The target is a DMP19 C-terminal domain-containing protein from Acidobacteriaceae, named for its kinship with a DNA mimic protein.

Target sequence: MEKSQLDLAAEAVYKKLDEVGGDPTKLPPVLQPVAILYTVQAMIDNGGFRYIFENDFPHTPPYSVFSNAYREIGAQEAANKLDRAVALFPFDHPEMNEEKRNEFMSTLDETSELFTLGDEVCGDESVWQRMEEYVAKHSDVFLQLNN

The binder is an antibody Fv with a heavy chain (HC) and a light chain (LC).

Starting design: VH: EVQLVQSGAEVKKPGASVKVSCKASGYTRNVGYSYWVRQAPGQGLEWIGEINIKSGRINFNEKFKSRATLTVDTSTSTAYLELSSLRSEDTAVYYCARGGNFEYWGQGTLVTVSS VL: DIQMTQSPSSLSASVGDRVTITCKASQNILKVLAWFQQKPGKAPKGLIRSGSILQSGVPSRFSGSGSGTDFTLTISSLQPEDFATYYCQQDFSIPVTFGQGTKVEIK

Computed backbone of the complex, before any changes:
């Protein structure tokens, strides 16, 4: 079983993430897209946008933190779809209000736009490819973390 | 109503292969993951792997990766699990599942491996 | 791999009892935790998703709570159709893993 450069980078970044209490916005900016997207994209691959919106993330970051990370690696379409899904919530700051967020999610069915948008990001191999390219572009930073 | 209908029970010899089918009906979308889970007699649930219906991306439990093949035929809405090099410990009920959080389950397919 | 440990492994209860089943993850899984009910000879049936959200058609006597590593399934007033085996499941990290199961039996 062969570990990729991305997998090695993510392991090292997660150690740094633990040192800042799980808040990826406290990491050096170059590390943030990996700290965020390695987890967020894996969750979307497993359960679509439902897994994102029916969870609470440490320090309740605005969802724009996630979409900005997608843009940083060049995954513009994924970022746009996440932003559109967030805009479907009928109240401000859905990240801050678990109860209202879950209530809204429970009104949705399989045809709802939120899930249709998530399906287009679910299993999107171009996101993983762009993360790999991002790590390779900054290999001097990521390789030093593994020592 | 979403329904998952699996192929019938199978009896196999050690070293053989089995291919279990899972036909989905009632879906409004042709996306998401098709999941496979097994349950040996009197035992708990064990996830085998999953295949993304749209992209074909596969994730395996490492235990099965060398012997399992997951495929989907979107024209018939049917997912397949093929398990090769069968052993007696592969005797189990094999389930398919679909939907977020494994919402929909097939009825199960008993595979018996005996010499 | 993330291990899911359920307690108790079995219990005996009467109709009308409050039943509590716990599930502990070996590491933080946020709220990516589901509960399933399984009767003999049947496929599992989803009860709770995302730690606390009832699946469609599940009676309100079922509830889930917890986040991180410690989760609870509660049946507020046990009914005859609730005698079954219950499993928790994490889908936060591959491989997807299930708890060992909790068998709820008639007293």
């Amino acid at each position: 079983m062969e570990k990729s450069q991305l997998d090695l980078a993510a392991e090292a970044v997660y150690k740094k993430l633990d040192e800042v209490g799980g808040d990826p916005t406290k990491l050096p900016p170059v590390l943030q897209p990996v700290a965020i997207l390695y987890t967020v994209q894996a969750m979307i691959d497993n359960g679509g946008f439902r897994y994102i919106f029916e969870n609470d993330f440490p320090h309740t970051p605005p969802y724009s933190v996630f979409s900005n990370a997608y843009r940083e690696i060049g995954a513009q379409e994924a970022a746009n779809k996440l932003d559109r899904a967030v805009a479907l919530f009928p109240f401000d700051h859905p990240e801050m209000n678990e109860e209202k967020r879950n209530e809204f999610m429970s009104t949705l069915d399989e045809t709802s736009e939120l899930f249709t948008l998530g399906d287009e990001v679910c299993g999107d191999e171009s996101v993983w490819q762009r993360m790999e390219e991002y790590v390779a572009k900054h290999s001097d930073v990521f390789l030093q973390l593994n020592n | 109503e979403v329904q998952l209908v699996q192929s019938g029970a199978e009896v196999k010899k050690p070293g053989a292969s089995v291919k279990v089918s899972c036909k989905a009906s009632g879906y409004t979308r042709n996306v998401g993951y098709s999941y496979w889970v097994r349950q040996a007699p009197g035992q708990g649930l064990e996830w085998i792997g999953e295949i993304n219906i749209k992209s074909g991306r596969i994730n395996f439990n490492e235990k099965f990766k060398s012997r399992a093949t997951l495929t989907v035929d979107t024209s018939t809405s049917t997912a397949y699990l093929e398990l090769s090099s069968l052993r007696s410990e592969d005797t189990a009920v094999y389930y398919c599942a679909r939907g977020g959080n494994f919402e929909y389950w097939g009825q199960g397919t008993l595979v018996t491996v005996s010499s | 791999d993330i291990q899911m440990t359920q307690s108790p492994s079995s219990l005996s209860a009467s109709v009308g009892d409050r039943v509590t089943i716990t599930c502990k993850a070996s590491q933080n899984i946020l709220k990516v935790l589901a509960w399933f009910q399984q009767k003999p000879g049947k496929a599992p049936k989803g009860l709770i998703r995302s730690g606390s959200i009832l699946q469609s058609g599940v009676p309100s006597r079922f509830s889930g709570s917890g986040s991180g590593t410690d989760f609870t399934l509660t049946i507020s007033s046990l009914q005859p159709e609730d005698f079954a085996t219950y499993y928790c499941q994490q889908d936060f990290s591959i491989p997807v893993t299930f708890g060992q199961g909790t068998k709820v039996e008639i007293k």

The site spans helices and loops, with an acidic patch at D45, D119 and E125, polar N46, E54 and N55, and aromatic Y51 and F57. Numbering is sequential along each chain. Binder residues always carry HC or LC, and unprefixed residues are the target's. All structures and binding outcomes here are computed, not measured. Each trial edits the current lead, initially the starting design.

## Trial 1: HC R57H/LC R49Y

Is HC R57H/LC R49Y predicted to engage the target more strongly? No, far less strongly. In the lead, HC R57 in CDR-H2 forms a salt bridge with E125 and rests against W128. Framework residue LC R49 pairs with E54, though near the like-charged R50. The variant has no reliable pose. Losing positive charge beside acids is a plausible cause, but the edits cannot be separated.

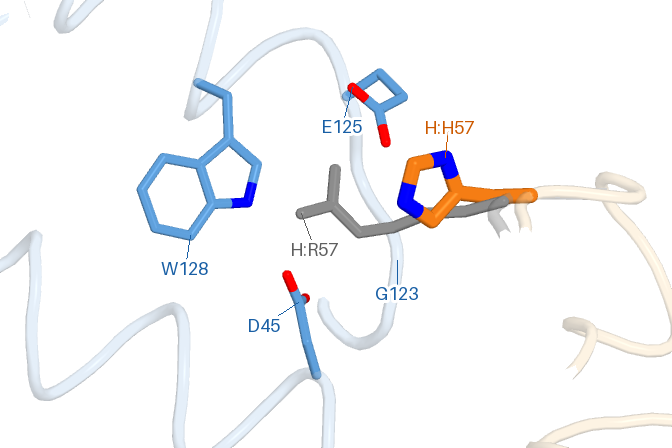
HC R57H near D45, G123, E125 and W128, with the variant laid onto the earlier pose; close-ups show the old side chain gray, the new one orange and target residues blue. In every panel, a dashed line is a polar contact in that particular model; a bond that most other predictions lack is treated as absent in the text.

## Trial 2: HC V31N

In predicted binding, is HC V31N an improvement or a regression? An improvement, and it becomes the current lead. The CDR-H1 valine packed against D119, which the asparagine only grazes. A polar amide may suit this acidic neighbor, but the contacts do not explain the gain.

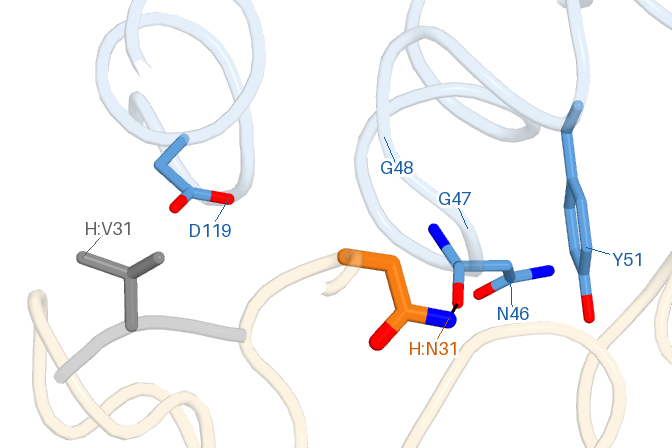
HC V31N near N46, G47, Y51 and D119, with the old binder laid onto the new pose.

## Trial 3: LC L30I

Does LC L30I at least match the current lead in predicted binding? No, it falls far short. The CDR-L1 leucine lies against M43 and F57, and with isoleucine no dependable pose emerges. Isoleucine is equally hydrophobic but branches nearer the backbone, so shape probably matters here.

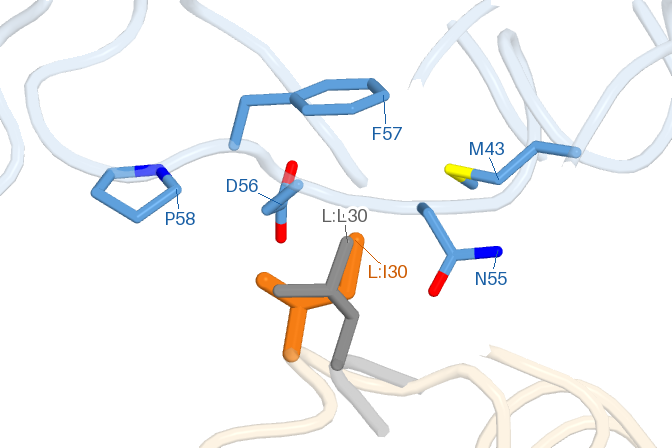
LC L30I near M43, N55, D56, F57 and P58.

## Trial 4: HC N52M

Could HC N52M cost the binder some grip? No, the modelled grip tightens greatly, and this variant takes the lead. The CDR-H2 asparagine only brushed C122 and G123, whereas methionine packs against D45 and G123. HC K54 gains a hydrogen bond to the C122 backbone and HC S55 to E125. HC N31 now meets C122, although HC Y33 leaves it and LC R49 stops packing against E54. The longer, flexible side chain may help seat the loop.

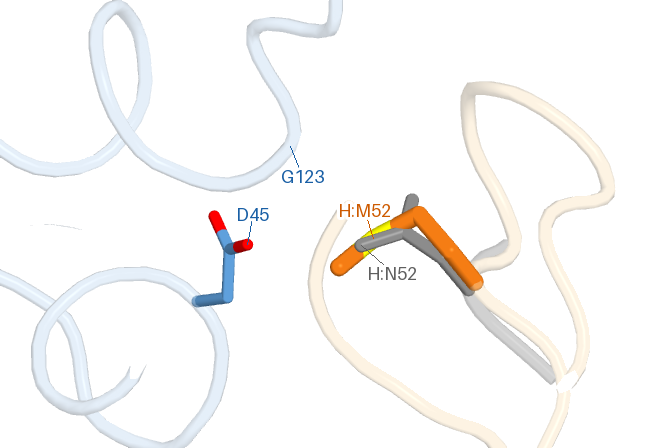
HC N52M near D45 and G123, with the old binder laid onto the new pose.

## Trial 5: HC S55L/LC D91S

Should HC S55L/LC D91S give stronger engagement? No, the prediction is far weaker. HC S55 hydrogen-bonds to E125. LC D91, in CDR-L3, hydrogen-bonds to Y51 and makes a backbone hydrogen bond with N46. The variant cannot be placed with confidence. Leucine has no hydroxyl and serine lacks aspartate's charge and reach, so either edit could be responsible.

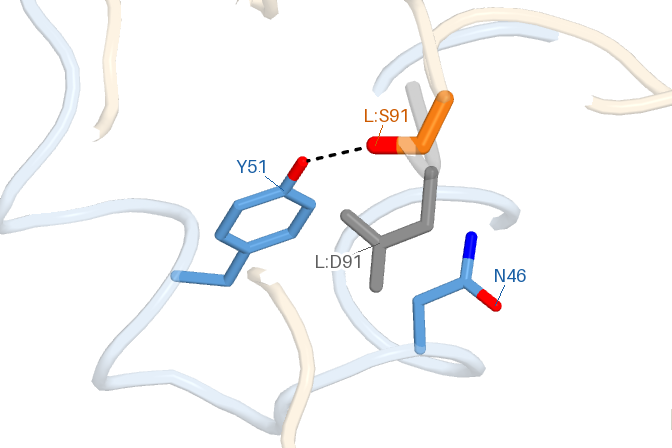
LC D91S near N46 and Y51.

## Trial 6: HC S55T/LC S50G

Does HC S55T/LC S50G improve or worsen predicted binding? It worsens it. Threonine still touches E125 but loses serine's hydrogen bond. In CDR-L2, glycine gives up the bond from LC S50 to E54 and makes no lasting contact. Well-placed hydroxyls seem to suit these glutamates, though each edit's share is unknown.

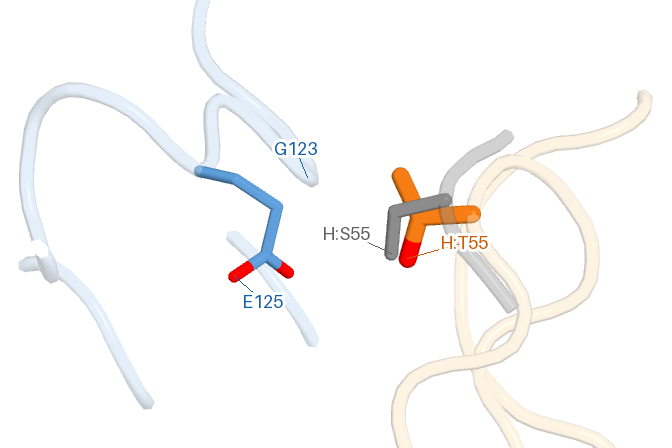
HC S55T near G123 and E125.

## Trial 7: HC G32K

Is HC G32K expected to be at least as good as the current lead? No, it misses by a wide margin. The CDR-H1 glycine skimmed D45 and C122, and lysine merely skims D119 and C122, forming no salt bridge. HC N31 and HC K54 lose their contacts with C122, and HC Y33 with N46. The added bulk probably unsettles neighboring residues.

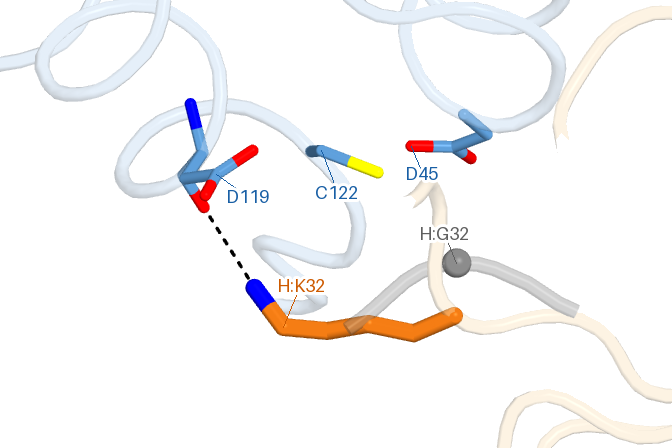
HC G32K near D45, D119 and C122.

## Trial 8: HC E50H/LC L30Y

Might HC E50H/LC L30Y loosen the hold? Yes, it is predicted to loosen. HC E50 in CDR-H2 had slight contact with N46, and histidine has no steady partner. Tyrosine abandons the packing of LC L30 against M43, F57 and P58, only grazing N55 and D56. The HC S55 bond to E125 also goes. This fits a preference for leucine, without isolating it.

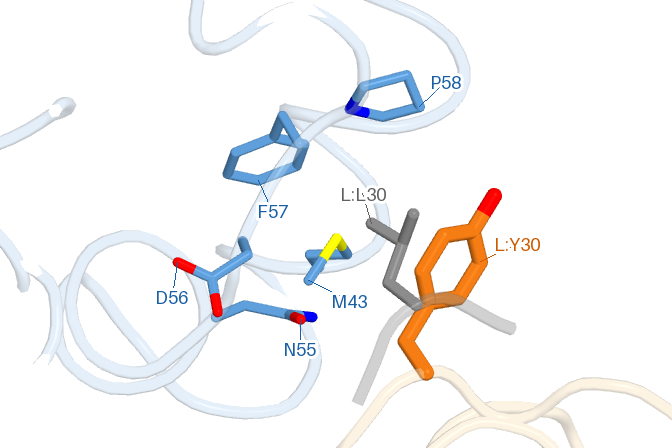
LC L30Y near M43, N55, D56, F57 and P58.

## Trial 9: LC K31D/I53H

Will LC K31D/I53H strengthen computed binding? No, it weakens it. LC K31 in CDR-L1 forms salt bridges with D56 and E98 and a backbone hydrogen bond with N55, all of which aspartate loses. In CDR-L2, histidine keeps isoleucine's packing against E54 and adds a bond to its backbone. Reversing a charge beside acids likely outweighs that addition.

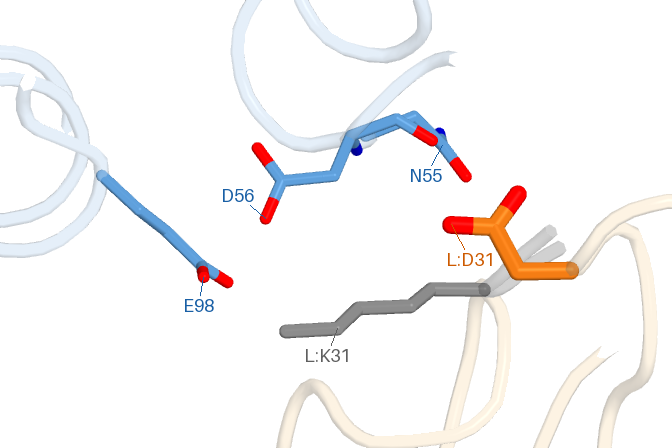
LC K31D near N55, D56 and E98.

## Trial 10: LC F92Y

Is LC F92Y a step forward or back in predicted binding? Neither; it performs on par, and the lead stays. The CDR-L3 phenylalanine lies against T39 and M43, while tyrosine keeps only T39. HC R57 also loses a salt bridge with D45. The extra hydroxyl appears tolerated but finds no partner.

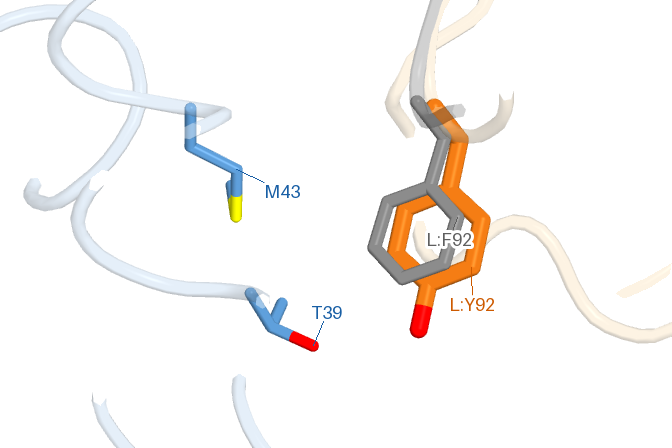
LC F92Y near T39 and M43.

## Trial 11: HC M52H/N101Y

Does HC M52H/N101Y measure up to the current lead? Yes, it is predicted to match it, without replacing it. Histidine loses methionine's packing against D45 and G123 and just reaches C122. In CDR-H3, tyrosine retains asparagine's packing and backbone hydrogen bond with Y51, but not its side-chain bond. HC Y33 loses contact with D45 and N46, while HC R29 gains packing with E110 and LC F92 a backbone bond with N46. Gains and losses may cancel.

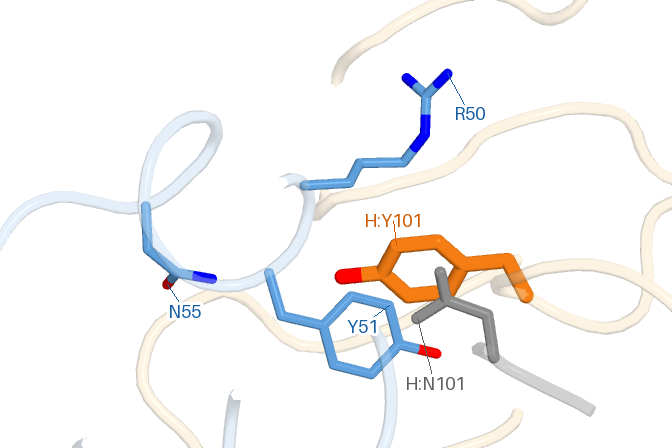
HC N101Y near R50, Y51 and N55.

## Trial 12: HC N31L

Could HC N31L weaken the grip? No, the computed grip stays about as before, and the lead is unchanged. In the lead, HC N31 now hydrogen-bonds to D119 and packs against C122. Leucine makes no stable contact, while HC R29 picks up packing with E110. The asparagine's bonds therefore seem dispensable.

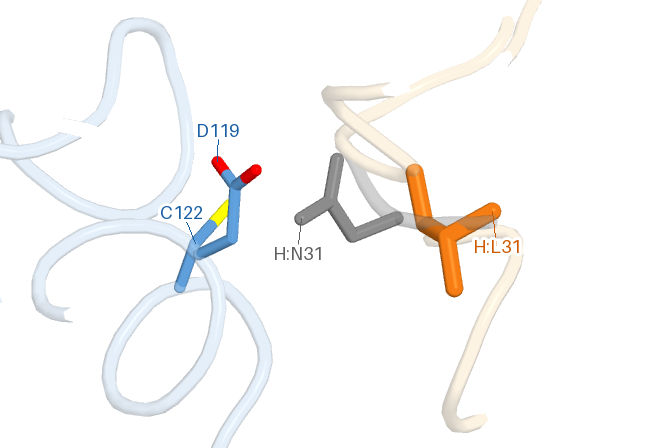
HC N31L near D119 and C122.

## Trial 13: HC R29K/LC D91G

Is HC R29K/LC D91G expected to bind more strongly? No, much less strongly. In CDR-H1, lysine keeps the charge but loses the salt bridge of HC R29 with D119. Glycine loses the hold of LC D91 on Y51 and hardly reaches N46. The binder adopts a different pose, suggesting that one or both original residues help position it.

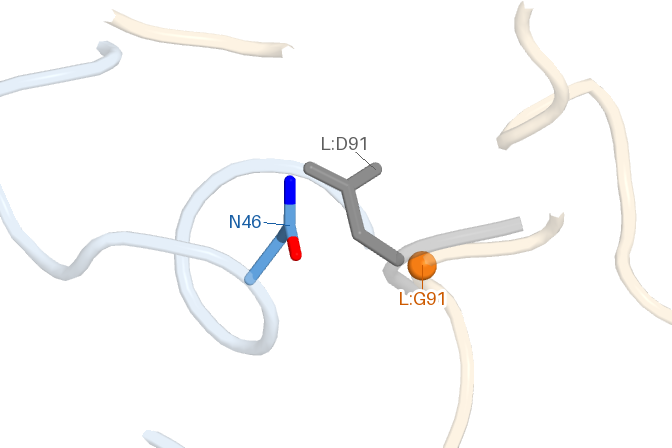
LC D91G near N46, with the old binder laid onto the new pose.

## Trial 14: LC D91W

Is LC D91W a predicted improvement or regression? A large regression. Tryptophan packs against N46, but aspartate's hydrogen bonds with N46 and Y51 vanish and the pose changes. This edit acts alone, and with the serine and glycine variants it suggests that the position needs a compact hydrogen-bond acceptor able to reach Y51.

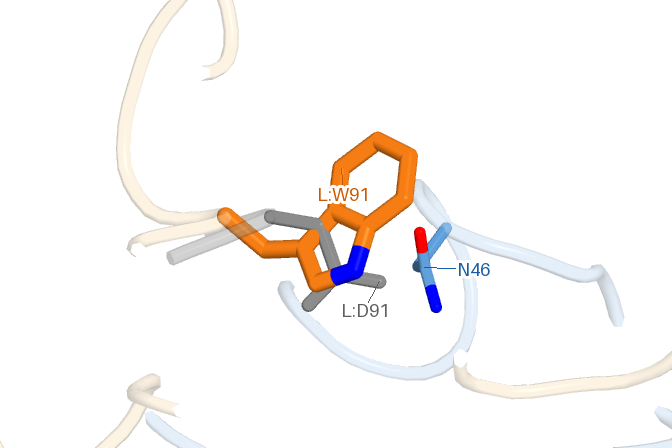
LC D91W near N46, with the old binder laid onto the new pose.

## Trial 15: HC N31I/N101D

Does HC N31I/N101D clear the bar set by the current lead? No, its predicted binding falls short. Isoleucine packs against D119 without asparagine's hydrogen bonds. Aspartate still bonds to Y51 through its side chain, but the backbone bond goes, as does the LC D91 bond to Y51. Since HC N31L was tolerated, disruption around Y51 is a reasonable suspect, though isoleucine may contribute.

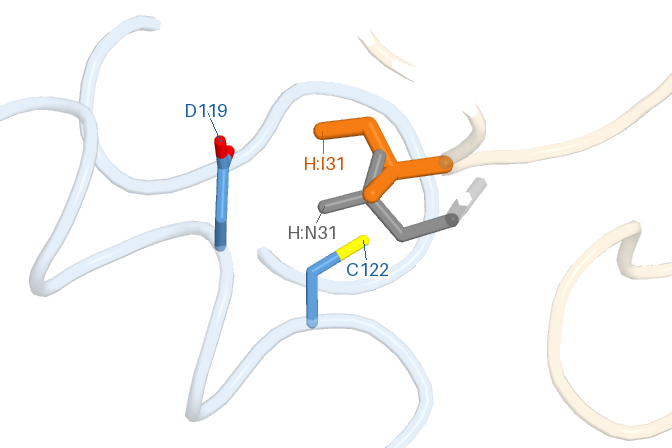
HC N31I near D119 and C122.

## Trial 16: HC R57Y

Might HC R57Y cost some grip? Yes, the modelled grip loosens sharply. The arginine forms salt bridges with D45 and E125 and lies against W128, and with tyrosine no trustworthy pose is found. Together with the earlier histidine variant, this suggests that a ring cannot replace a long, positively charged side chain here.

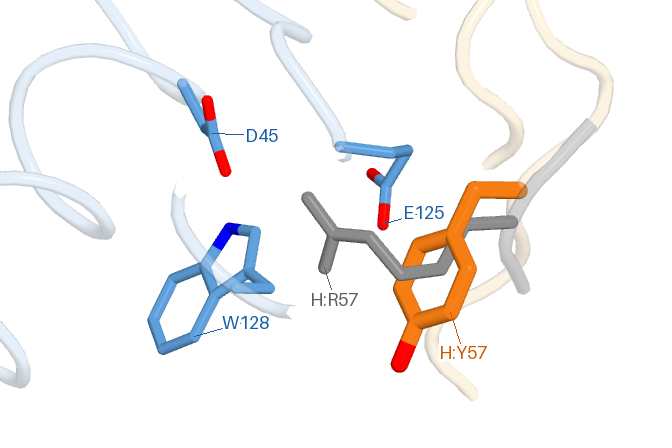
HC R57Y near D45, E125 and W128, with the variant laid onto the earlier pose.

## Trial 17: HC Y33K/N101G

Is HC Y33K/N101G predicted to engage more strongly? Yes, and it becomes the current lead. The CDR-H1 tyrosine packed against D45 and N46; lysine keeps the D45 packing and hydrogen-bonds to N46. Glycine retains only the backbone bond to Y51, and LC K31 loses its salt bridge with D56. Lysine may suit the acidic surroundings, but neither edit can be credited alone.

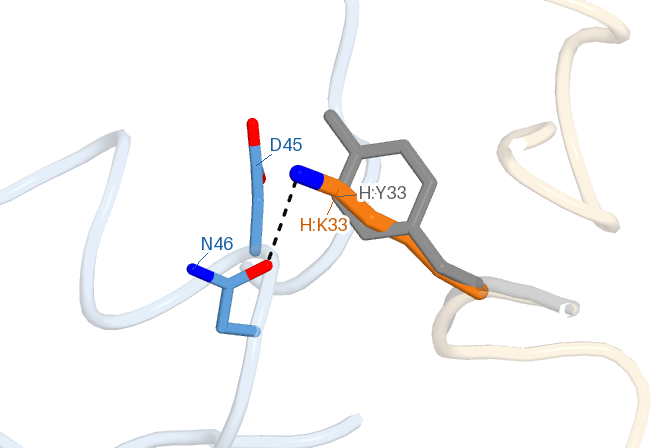
HC Y33K near D45 and N46.

## What the target wants

The best design carries HC V31N/Y33K/N52M/N101G and an unchanged LC. It has a confidently modelled interface and is predicted to bind far better than the start.

Final design: VH: EVQLVQSGAEVKKPGASVKVSCKASGYTRNNGKSYWVRQAPGQGLEWIGEIMIKSGRINFNEKFKSRATLTVDTSTSTAYLELSSLRSEDTAVYYCARGGGFEYWGQGTLVTVSS VL: DIQMTQSPSSLSASVGDRVTITCKASQNILKVLAWFQQKPGKAPKGLIRSGSILQSGVPSRFSGSGSGTDFTLTISSLQPEDFATYYCQQDFSIPVTFGQGTKVEIK

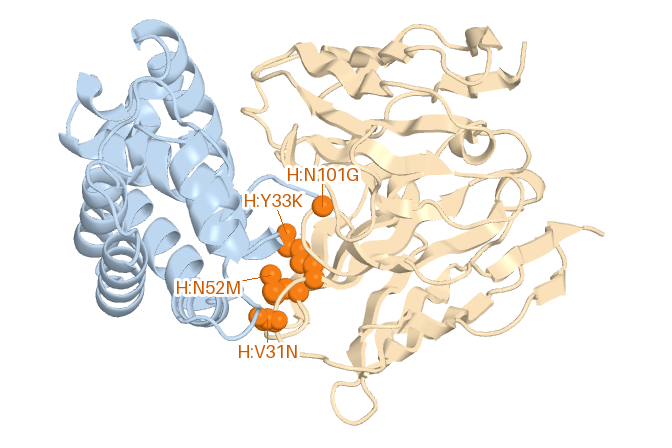
The final complex, with the target pale blue, the binder pale orange and side chains that differ from the start as orange spheres.

The predictions favor positive side chains that reach the target's acids, most clearly HC R57 at D45 and E125. Paired edits also support HC R29 at D119, LC K31 at E98, LC R49 at E54, and the small hydroxyls of HC S55 and LC S50.

Around N46 and Y51, they favor aspartate at LC 91, and lysine at HC 33 combined with glycine at HC 101, where the backbone bond seems to matter more than the side chain. For packing, they favor leucine at LC 30 against F57 and flexible methionine at HC 52, although histidine there keeps pace alongside HC N101Y. HC 31 accepts asparagine or leucine, and LC 92 phenylalanine or tyrosine.

The changes to avoid, by these predictions, are rings at HC 57, bulk at HC 32, a negative charge at LC 31, and replacing LC D91 or LC L30, even with a close relative.